# Swapping residues in a nanobody against a Parcubacteria nucleotidyltransferase domain

Target, a polymerase beta nucleotidyltransferase domain-containing protein from the Parcubacteria group (possibly one domain of it): MTNPKYLDEIRRVVEKFDPARSNRYFLFGSAARKATFRDIDLGVMGNSQSRKKLSDLRDYFYDSRIPYKVDVVDFDEADSDFREHVIHDESLIWIR

Starting binder, a nanobody: QVQLVESGGGSVQAGGSLRLSCAASGNTSDLVFMGWFRQGPGKEREGVASIDVDFDSAYYTDSVKGRFTISQDNAKNTIYLQMNSLKPEDTAMYFCAGLVLVPFTGDFYRVKRYWGRGTQVTVSS

Predicted complex (target, then binder):
Amino acid sequence: MTNPKYLDEIRRVVEKFDPARSNRYFLFGSAARKATFRDIDLGVMGNSQSRKKLSDLRDYFYDSRIPYKVDVVDFDEADSDFREHVIHDESLIWIR
Amino acid sequence: QVQLVESGGGSVQAGGSLRLSCAASGNTSDLVFMGWFRQGPGKEREGVASIDVDFDSAYYTDSVKGRFTISQDNAKNTIYLQMNSLKPEDTAMYFCAGLVLVPFTGDFYRVKRYWGRGTQVTVSS
């Protein structure tokens, strides 16, 4: 299961990056499905404006207290078959 | 609980058009995505188009881009799929899907997916 401490830190980073919530954010991959994992995959979905800021988001995670690598994936630019496969997976964890 | 009801399927000649509808009812307040999947004979179910119902953002698979348009009437909790320039390979059972957020922990949510019963689209050459 996911550790509440690092989940709270993910939320804080997303809040700092995008306080208006102009994008959707979700965890996918092993961190969404398993209690133990190596990497956190964070999907970002919304409008193309967030693409200009994704390097900032990656930097915020690098500088955060999260003890895992956070891979930020832009789903607006992702392969369409991959995107449709992942976003319909019930194992996703959405951040509101 | 969410119920999804599709309509608008049928038979058309290649090059023709059809418009599918899917109405959502029940507890729709946390419904965040709706979309269309299809399953052809002997094939696995595949995604076709999705819409983020709050952002009104549409997503398509490559095989339908430029031919299909997904849209919504948010007041009726209904999505539509306008299918133009239909090809025999578009023949399939089309299923509406909805994703509903379910509380998990803190500000995080899991999802639950709901399916309609499907509506048949048959495109003859």
């Amino acid at each position: 299961m996911t550790n509440p401490k690092y989940l709270d830190e993910i939320r804080r980073v997303v809040e700092k990056f995008d306080p208006a919530r102009s994008n959707r954010y979700f965890l996918f991959g092993s961190a969404a499905r398993k209690a133990t994992f190596r990497d956190i995959d964070l999907g970002v979905m919304g409008n193309s404006q967030s693409r200009k800021k994704l390097s900032d988001l990656r930097d915020y995670f690098y500088d955060s207290r999260i003890p895992y690598k956070v891979d930020v994936v832009d789903f607006d630019e992702a392969d369409s078959d991959f995107r449709e496969h992942v976003i319909h997976d019930e194992s996703l964890i959405w951040i509101r | 609980q969410v119920q999804l009801v599709e309509s608008g399927g049928g038979s058309v000649q290649a090059g023709g058009s059809l418009r599918l509808s899917c109405a959502a009812s029940g507890n729709t307040s946390d419904l965040v995505f709706m979309g269309w999947f299809r399953q052809g004979p002997g094939k696995e179910r595949e995604g076709v188009a999705s819409i983020d119902v709050d952002f009104d953002s549409a997503y398509y698979t490559d095989s339908v881009k430029g031919r299909f348009t997904i849209s919504q009437d948010n007041a009726k909790n209904t999505i539509y799929l306008q299918m133009n320039s239909l090809k025999p390979e578009d023949t399939a059972m089309y299923f509406c899907a909805g994703l509903v957020l379910v509380p998990f922990t803190g500000d995080f949510y899991r999802v639950k997916r709901y399916w309609g019963r499907g509506t048949q689209v048959t495109v003859s050459s």

Numbering is sequential along each chain, not an antibody scheme. Everything here, poses and binding outcomes alike, is computed; nothing has been tested at the bench.

The modelled site centers on the target's strand Ile93-Trp94-Ile95 and the neighboring Arg96. The binder's CDR3 runs alongside, with backbone hydrogen bonds from Asp107 to Arg96 and from Tyr109 to Trp94. Binder Phe108 sits among target Leu7, Arg11, Ile93 and Ile95. CDR2 faces target Arg24 with two acids, Asp52 and Asp54, while CDR1 places Asp30 near Arg96 and Phe33 against Met45 and Trp94. So the target offers greasy patches ringed by arginines. Each step below is compared with the parent, meaning the best design so far.

## Step 1: methionine in place of Phe108

Computed binding stayed level, and the parent kept Phe108. In CDR3, Phe108 packed against target Leu7, Arg11, Ile93 and Ile95, and Met108 reached the same four. Methionine is also large and hydrophobic, which probably explains the even result.

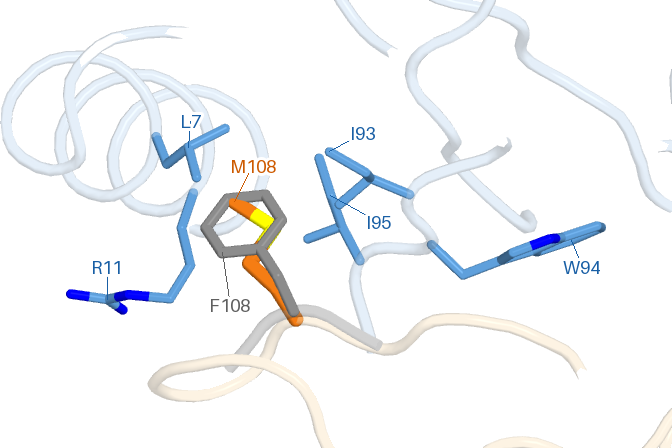
Phe108 (gray) replaced by methionine (orange), with target Leu7, Arg11, Ile93, Trp94 and Ile95 in blue. The close-ups each come from a single predicted structure, whose polar contacts are dashed; the text goes by what most predictions agree on, which may be fewer bonds.

## Step 2: asparagine in place of Phe55

This swap left computed binding about where it was, so the parent stood. Phe55, in CDR2, had packed against target Ser22, Asn23, Arg24 and Gly46. Asn55 kept only a glancing contact with Gln49, while binder Asp52 gained packing on Arg24. The contacts don't really explain why so much lost packing cost so little.

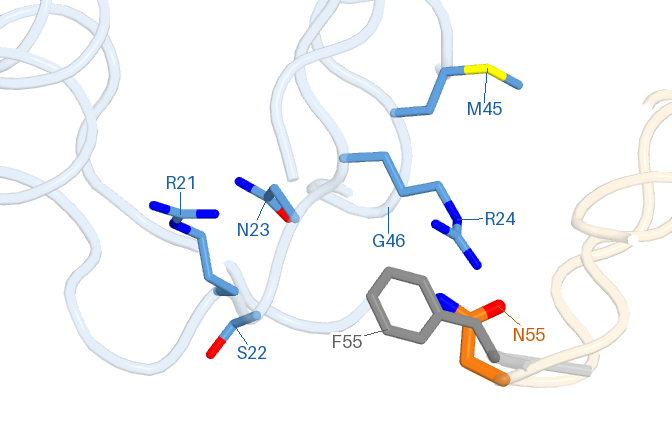
Phe55 replaced by asparagine, with target Arg21, Ser22, Asn23, Arg24, Met45 and Gly46.

## Step 3: proline in place of Phe55, glycine in place of Tyr59

Computed binding went down sharply, and neither swap was kept. Tyr59, also in CDR2, had packed against target Met45 and Arg83 and hydrogen-bonded to Asp76. Gly59 only brushed Arg83 and Glu84, and Pro55 held no lasting contact. Asp54 lost its salt bridge with Arg24, though its backbone formed a hydrogen bond there instead. Losing two aromatic side chains at once is the likely problem, but the pair can't be split.

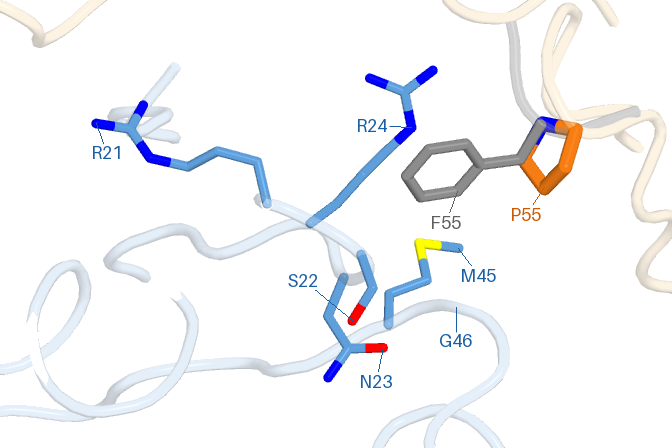
Phe55 replaced by proline, with target Arg21, Ser22, Asn23, Arg24, Met45 and Gly46.

## Step 4: asparagine in place of both Asp54 and Arg113

No real change in computed binding, and the parent carried on. Asn54 gave up the salt bridge with target Arg24, keeping a light contact. At the end of CDR3, Asn113 still hydrogen-bonded to the backbone of His88, packed against His88 and kept its own backbone hydrogen bond to Glu90. It also added a side-chain hydrogen bond to Glu90. Asp52 still paired with Arg24, which may have cushioned the lost charge at 54.

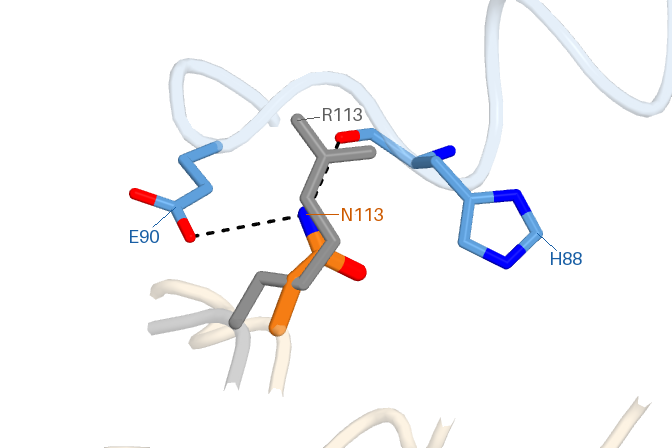
Arg113 replaced by asparagine, with target His88 and Glu90.

## Step 5: tryptophan in place of Tyr109, alanine in place of Lys112

Computed binding fell a long way, and the parent was retained. Tyr109 had paired backbone to backbone with target Trp94 and packed against Arg96; Lys112 had only grazed Glu90. With both swaps in, the model could no longer place the binder reliably, so there are no new contacts to read. Tryptophan's extra bulk beside the strand is a possible cause, but Ala112 can't be ruled out.

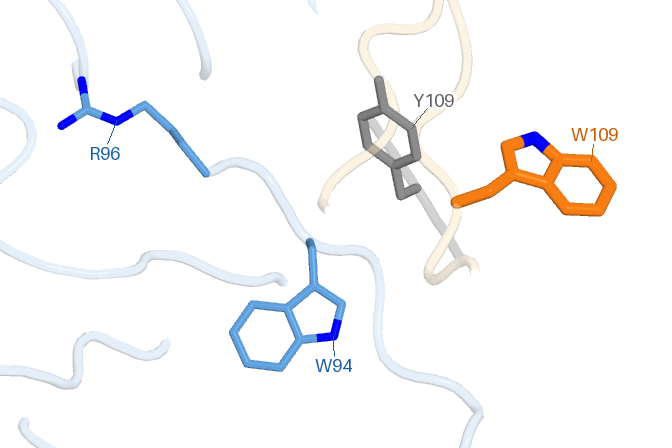
Tyr109 replaced by tryptophan, with target Trp94 and Arg96.

## Step 6: tryptophan in place of Phe33, serine in place of Phe108

Another steep drop in computed binding, and both phenylalanines stayed. Phe33 had packed against target Met45 and Trp94, and Phe108 against Leu7, Arg11, Ile93 and Ile95. Again the model gave no dependable placement. Serine is small and polar, a poor stand-in for phenylalanine among hydrophobic residues, though Trp33's share is unknown.

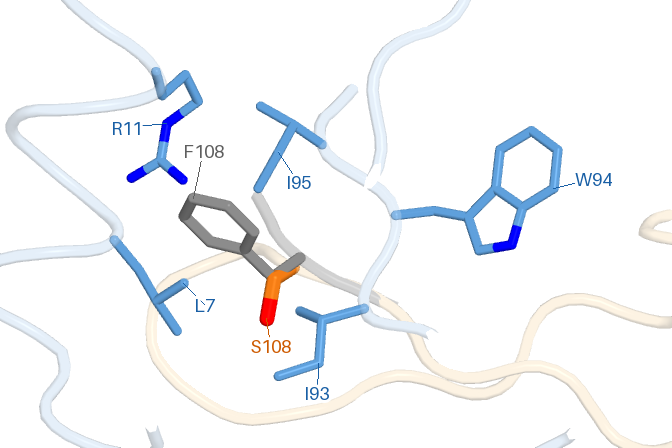
Phe108 replaced by serine, with target Leu7, Arg11, Ile93, Trp94 and Ile95.

## Step 7: arginine in place of Asp30, serine in place of Phe108

Down went computed binding, and the parent was unchanged. Asp30 had a salt bridge with target Arg96; Arg30 held no stable contact, as expected when like charges meet. Ser108 made only light contacts around its old site. Nearby, Asp107 lost both its salt bridge with Arg11 and its backbone pairing with Arg96. New packing on Arg24 from Val32, Phe33 and Asp52 didn't make up for it, and the two swaps can't be weighed separately.

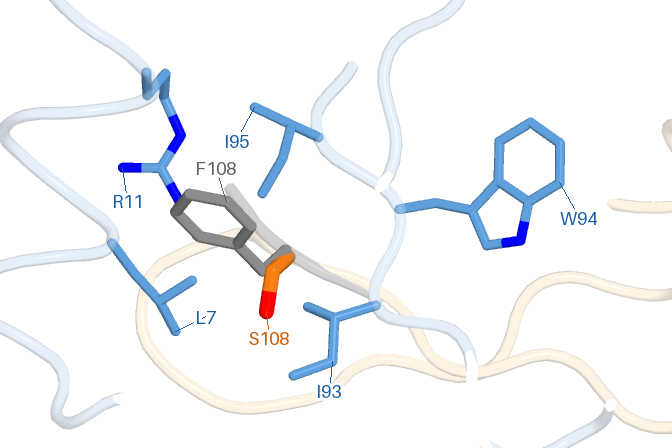
Phe108 replaced by serine, in the design that also carries Arg30, with target Leu7, Arg11, Ile93, Trp94 and Ile95.

## Step 8: threonine in place of Leu99, valine in place of Phe108

Computed binding went down here too, so the parent held. Leu99 had made only slight contact with target Ile87 and His88, and Thr99 made none that lasted. Val108 touched Leu7, Ile93 and Trp94 lightly, and Asp107 again lost its salt bridge with Arg11. Valine is hydrophobic but much smaller than phenylalanine, so it probably fills the site poorly.

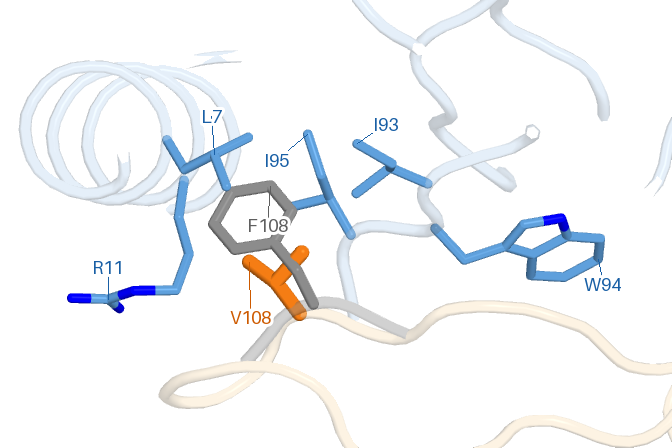
Phe108 replaced by valine, with target Leu7, Arg11, Ile93, Trp94 and Ile95.

## Step 9: tyrosine in place of Thr105

Computed binding went up, and Tyr105 was carried forward in a new parent. Thr105, in CDR3, had just grazed target Leu7. Tyr105 packed against Pro4, Leu7 and Asp8 and hydrogen-bonded to Asp8. As this was a single swap, the gain belongs to it, most likely because a large aromatic ring with a polar hydroxyl suits that mixed surface.

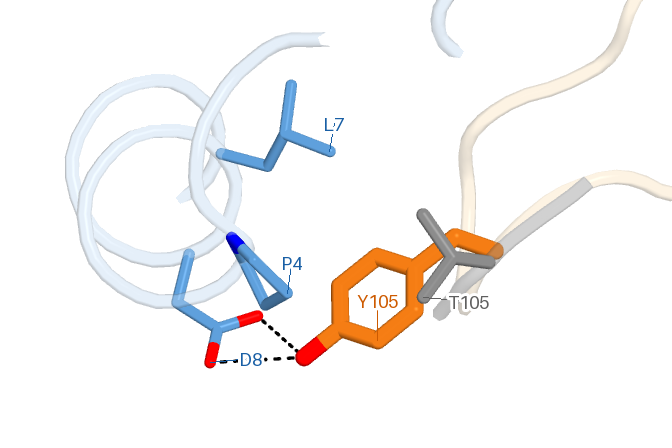
Thr105 replaced by tyrosine, with target Pro4, Leu7 and Asp8.

## Step 10: isoleucine in place of Val32, glycine in place of Val111

Computed binding rose, and both swaps joined the parent. Val32, in CDR1, had packed against target Trp94; Ile32 added Arg24. Gly111 gave up Val111's packing on Glu90 and Trp94 for lighter contact. Elsewhere Phe33 gained packing on Arg24, Ser57 hydrogen-bonded to the backbone of Gly46, and Tyr60's backbone hydrogen-bonded to Ser80. Isoleucine's extra reach may have helped, but nothing here isolates it from Gly111.

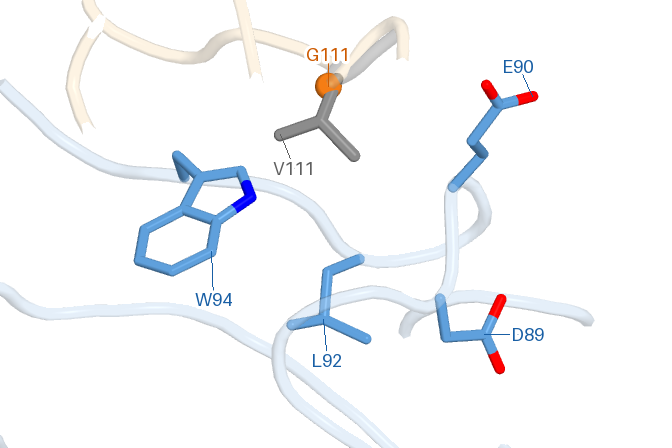
Val111 replaced by glycine, with target Asp89, Glu90, Leu92 and Trp94.

## Step 11: threonine in place of Asp30, isoleucine in place of Phe108

Computed binding went down, and the parent kept Asp30 and Phe108. Thr30 swapped the salt bridge with target Arg96 for a faint contact. Ile108 still packed against Ile93 and Ile95 but lost Leu7, Ile10 and Arg11. A missing charge and a smaller side chain both plausibly hurt, in unknown proportions.

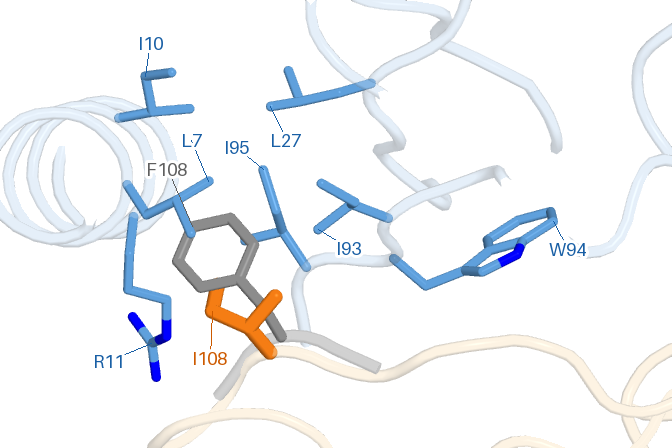
Phe108 replaced by isoleucine, with target Leu7, Ile10, Arg11, Leu27, Ile93, Trp94 and Ile95.

## Step 12: tryptophan in place of Tyr59, tyrosine in place of Lys112

Computed binding barely moved, and the parent remained. Tyr59 had packed against target Met45 and Arg83, with hydrogen bonds to Asp76 and the backbone of Gly46. Trp59 packed against Ser80 and Glu84 instead and hydrogen-bonded to Asp81. Tyr112 only skimmed Glu90, as Lys112 had. Tryptophan, also a large aromatic that can hydrogen-bond, seems to have found substitute partners.

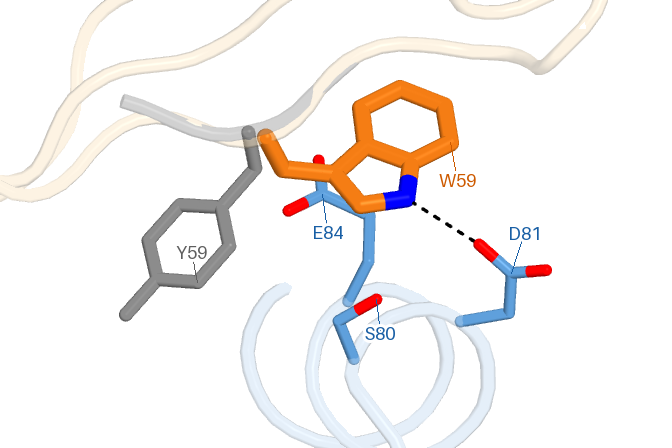
Tyr59 replaced by tryptophan, the old binder laid onto the new pose, with target Ser80, Asp81 and Glu84.

## Step 13: leucine in place of Phe33, valine in place of Tyr105

The result was flat in computed binding, so the parent kept both aromatics. Leu33 held on to target Trp94 and picked up Ile87, but lost Arg24 and Met45. Val105 fell back to a light touch on Leu7, without Tyr105's other contacts. Given the gain from Tyr105 earlier, a loss might have been expected; the contacts don't explain its absence.

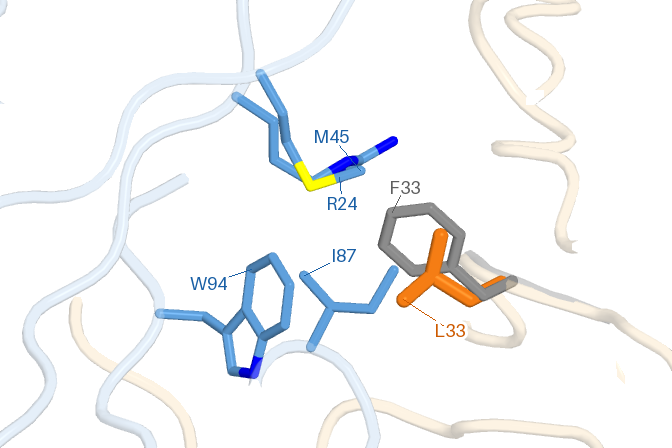
Phe33 replaced by leucine, with target Arg24, Met45, Ile87 and Trp94.

## Step 14: tryptophan in place of Arg110, serine in place of Arg113

Computed binding was essentially unchanged, and both arginines stayed. Arg110, in CDR3, had hydrogen-bonded to the backbone of target Ala32 and Ser91 and packed against Ile93; Trp110 kept only Ile93. Ser113 lost His88 but kept its packing on Glu90 and its backbone hydrogen bond there. That retained backbone bond, which doesn't depend on the side chain, may be part of why position 113 is forgiving.

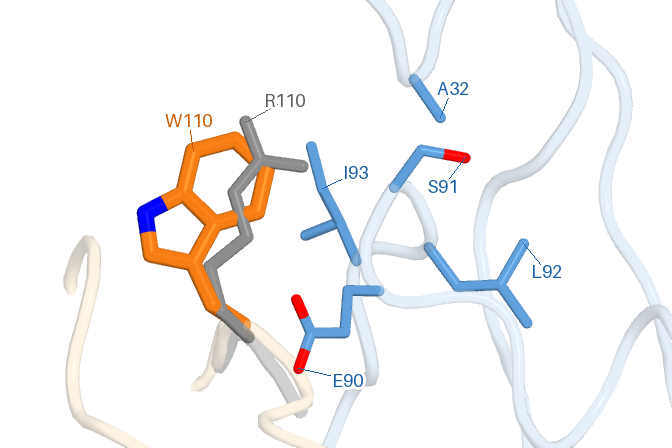
Arg110 replaced by tryptophan, with target Ala32, Glu90, Ser91, Leu92 and Ile93.

## Step 15: glutamate in place of Tyr109, tryptophan in place of Arg113

Neither up nor down to speak of in computed binding; the parent stayed put. Glu109 kept the backbone pairing with target Trp94 and traded packing on Arg96 for a salt bridge, a sensible exchange of ring for charge. Trp113 packed against His88 and Glu90, hydrogen-bonded to the backbone of Ile87 and kept its own backbone bond to Glu90.

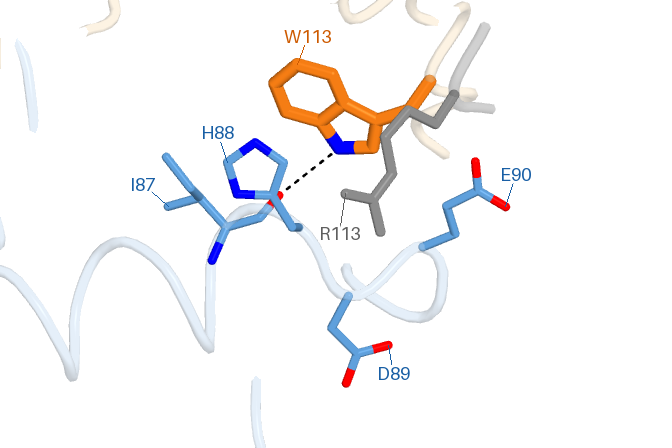
Arg113 replaced by tryptophan, with target Ile87, His88, Asp89 and Glu90.

## Step 16: leucine in place of Phe55, tryptophan in place of Arg113

Computed binding went up, and both swaps were carried forward. Leu55 still packed against target Ser22, Asn23 and Arg24, losing only Asn47. Trp113 again bonded to the Ile87 backbone and packed against His88. Tyr59 gained packing on Asp76, while Ser50 lost its hydrogen bond to Glu84. Both new side chains are hydrophobic and kept useful contacts, but the credit can't be divided.

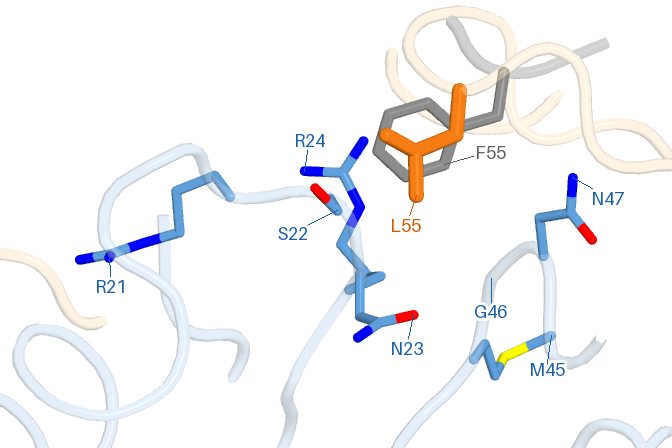
Phe55 replaced by leucine, with target Arg21, Ser22, Asn23, Arg24, Met45, Gly46 and Asn47.

## Step 17: glutamine in place of Leu101

Computed binding went down, and the parent kept Leu101. This CDR3 leucine had packed against target Trp94 and Arg96. Gln101 hydrogen-bonded to Arg96 but lost the packing on both. With no other swap involved, a polar side chain looks like a poor trade for a greasy one beside Trp94.

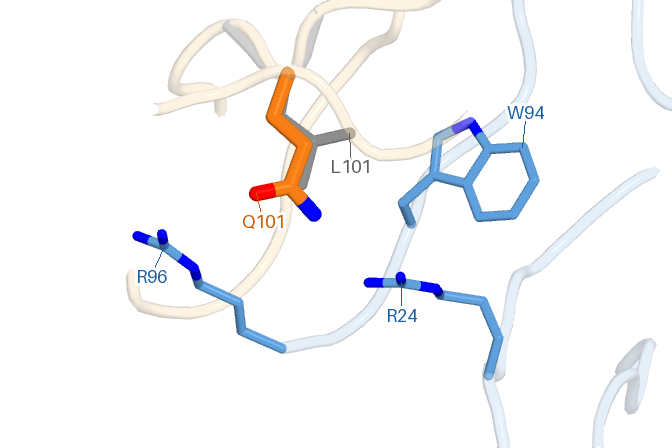
Leu101 replaced by glutamine, with target Arg24, Trp94 and Arg96.

## Where it ended up

The best design is the parent from step 16, carrying Ile32, Leu55, Tyr105, Gly111 and Trp113. Its computed binding is far above the starting nanobody's: QVQLVESGGGSVQAGGSLRLSCAASGNTSDLIFMGWFRQGPGKEREGVASIDVDLDSAYYTDSVKGRFTISQDNAKNTIYLQMNSLKPEDTAMYFCAGLVLVPFYGDFYRGKWYWGRGTQVTVSS

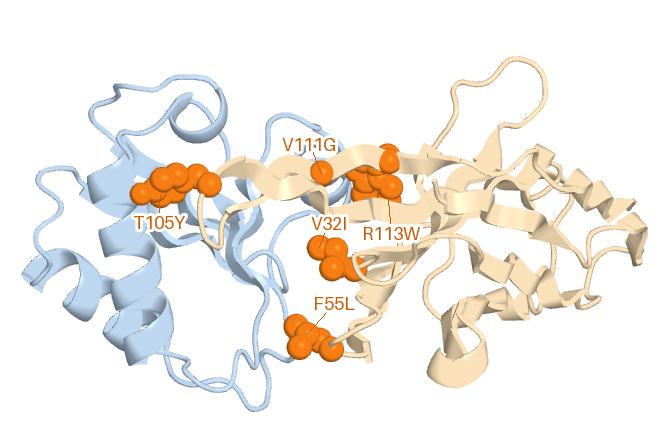
The whole final complex, target in pale blue and binder in pale orange, with the side chains that differ from the start as orange spheres.

## What this target wants from a binder

The predictions favor a large hydrophobic side chain at 108, against Leu7, Arg11, Ile93 and Ile95. Phenylalanine and methionine did equally well; serine, valine and isoleucine all appeared in weaker designs, though always with a second swap. Position 101 favors leucine over glutamine, on cleaner evidence. Tyrosine at 105 helped on its own, though valine there, alongside Leu33, cost nothing visible.

The arginines call for acids. Asp30 faces Arg96, and both replacements, arginine and threonine, came with losses, each shared with a swap at 108. Asp52 and Asp54 face Arg24; asparagine at 54 was tolerated alongside Asn113, and 52 was never tested.

Position 59 favors a large aromatic that can hydrogen-bond: tryptophan held level, while glycine, paired with Pro55, went with a collapse. Position 55 is looser, accepting phenylalanine, asparagine or leucine. Position 113 is adaptable, and tryptophan there was part of one gain and one draw. At 109, glutamate was tolerated, but tryptophan, alongside Ala112, is best avoided. Ile32 and Gly111 are worth keeping together, since nothing shows which one matters.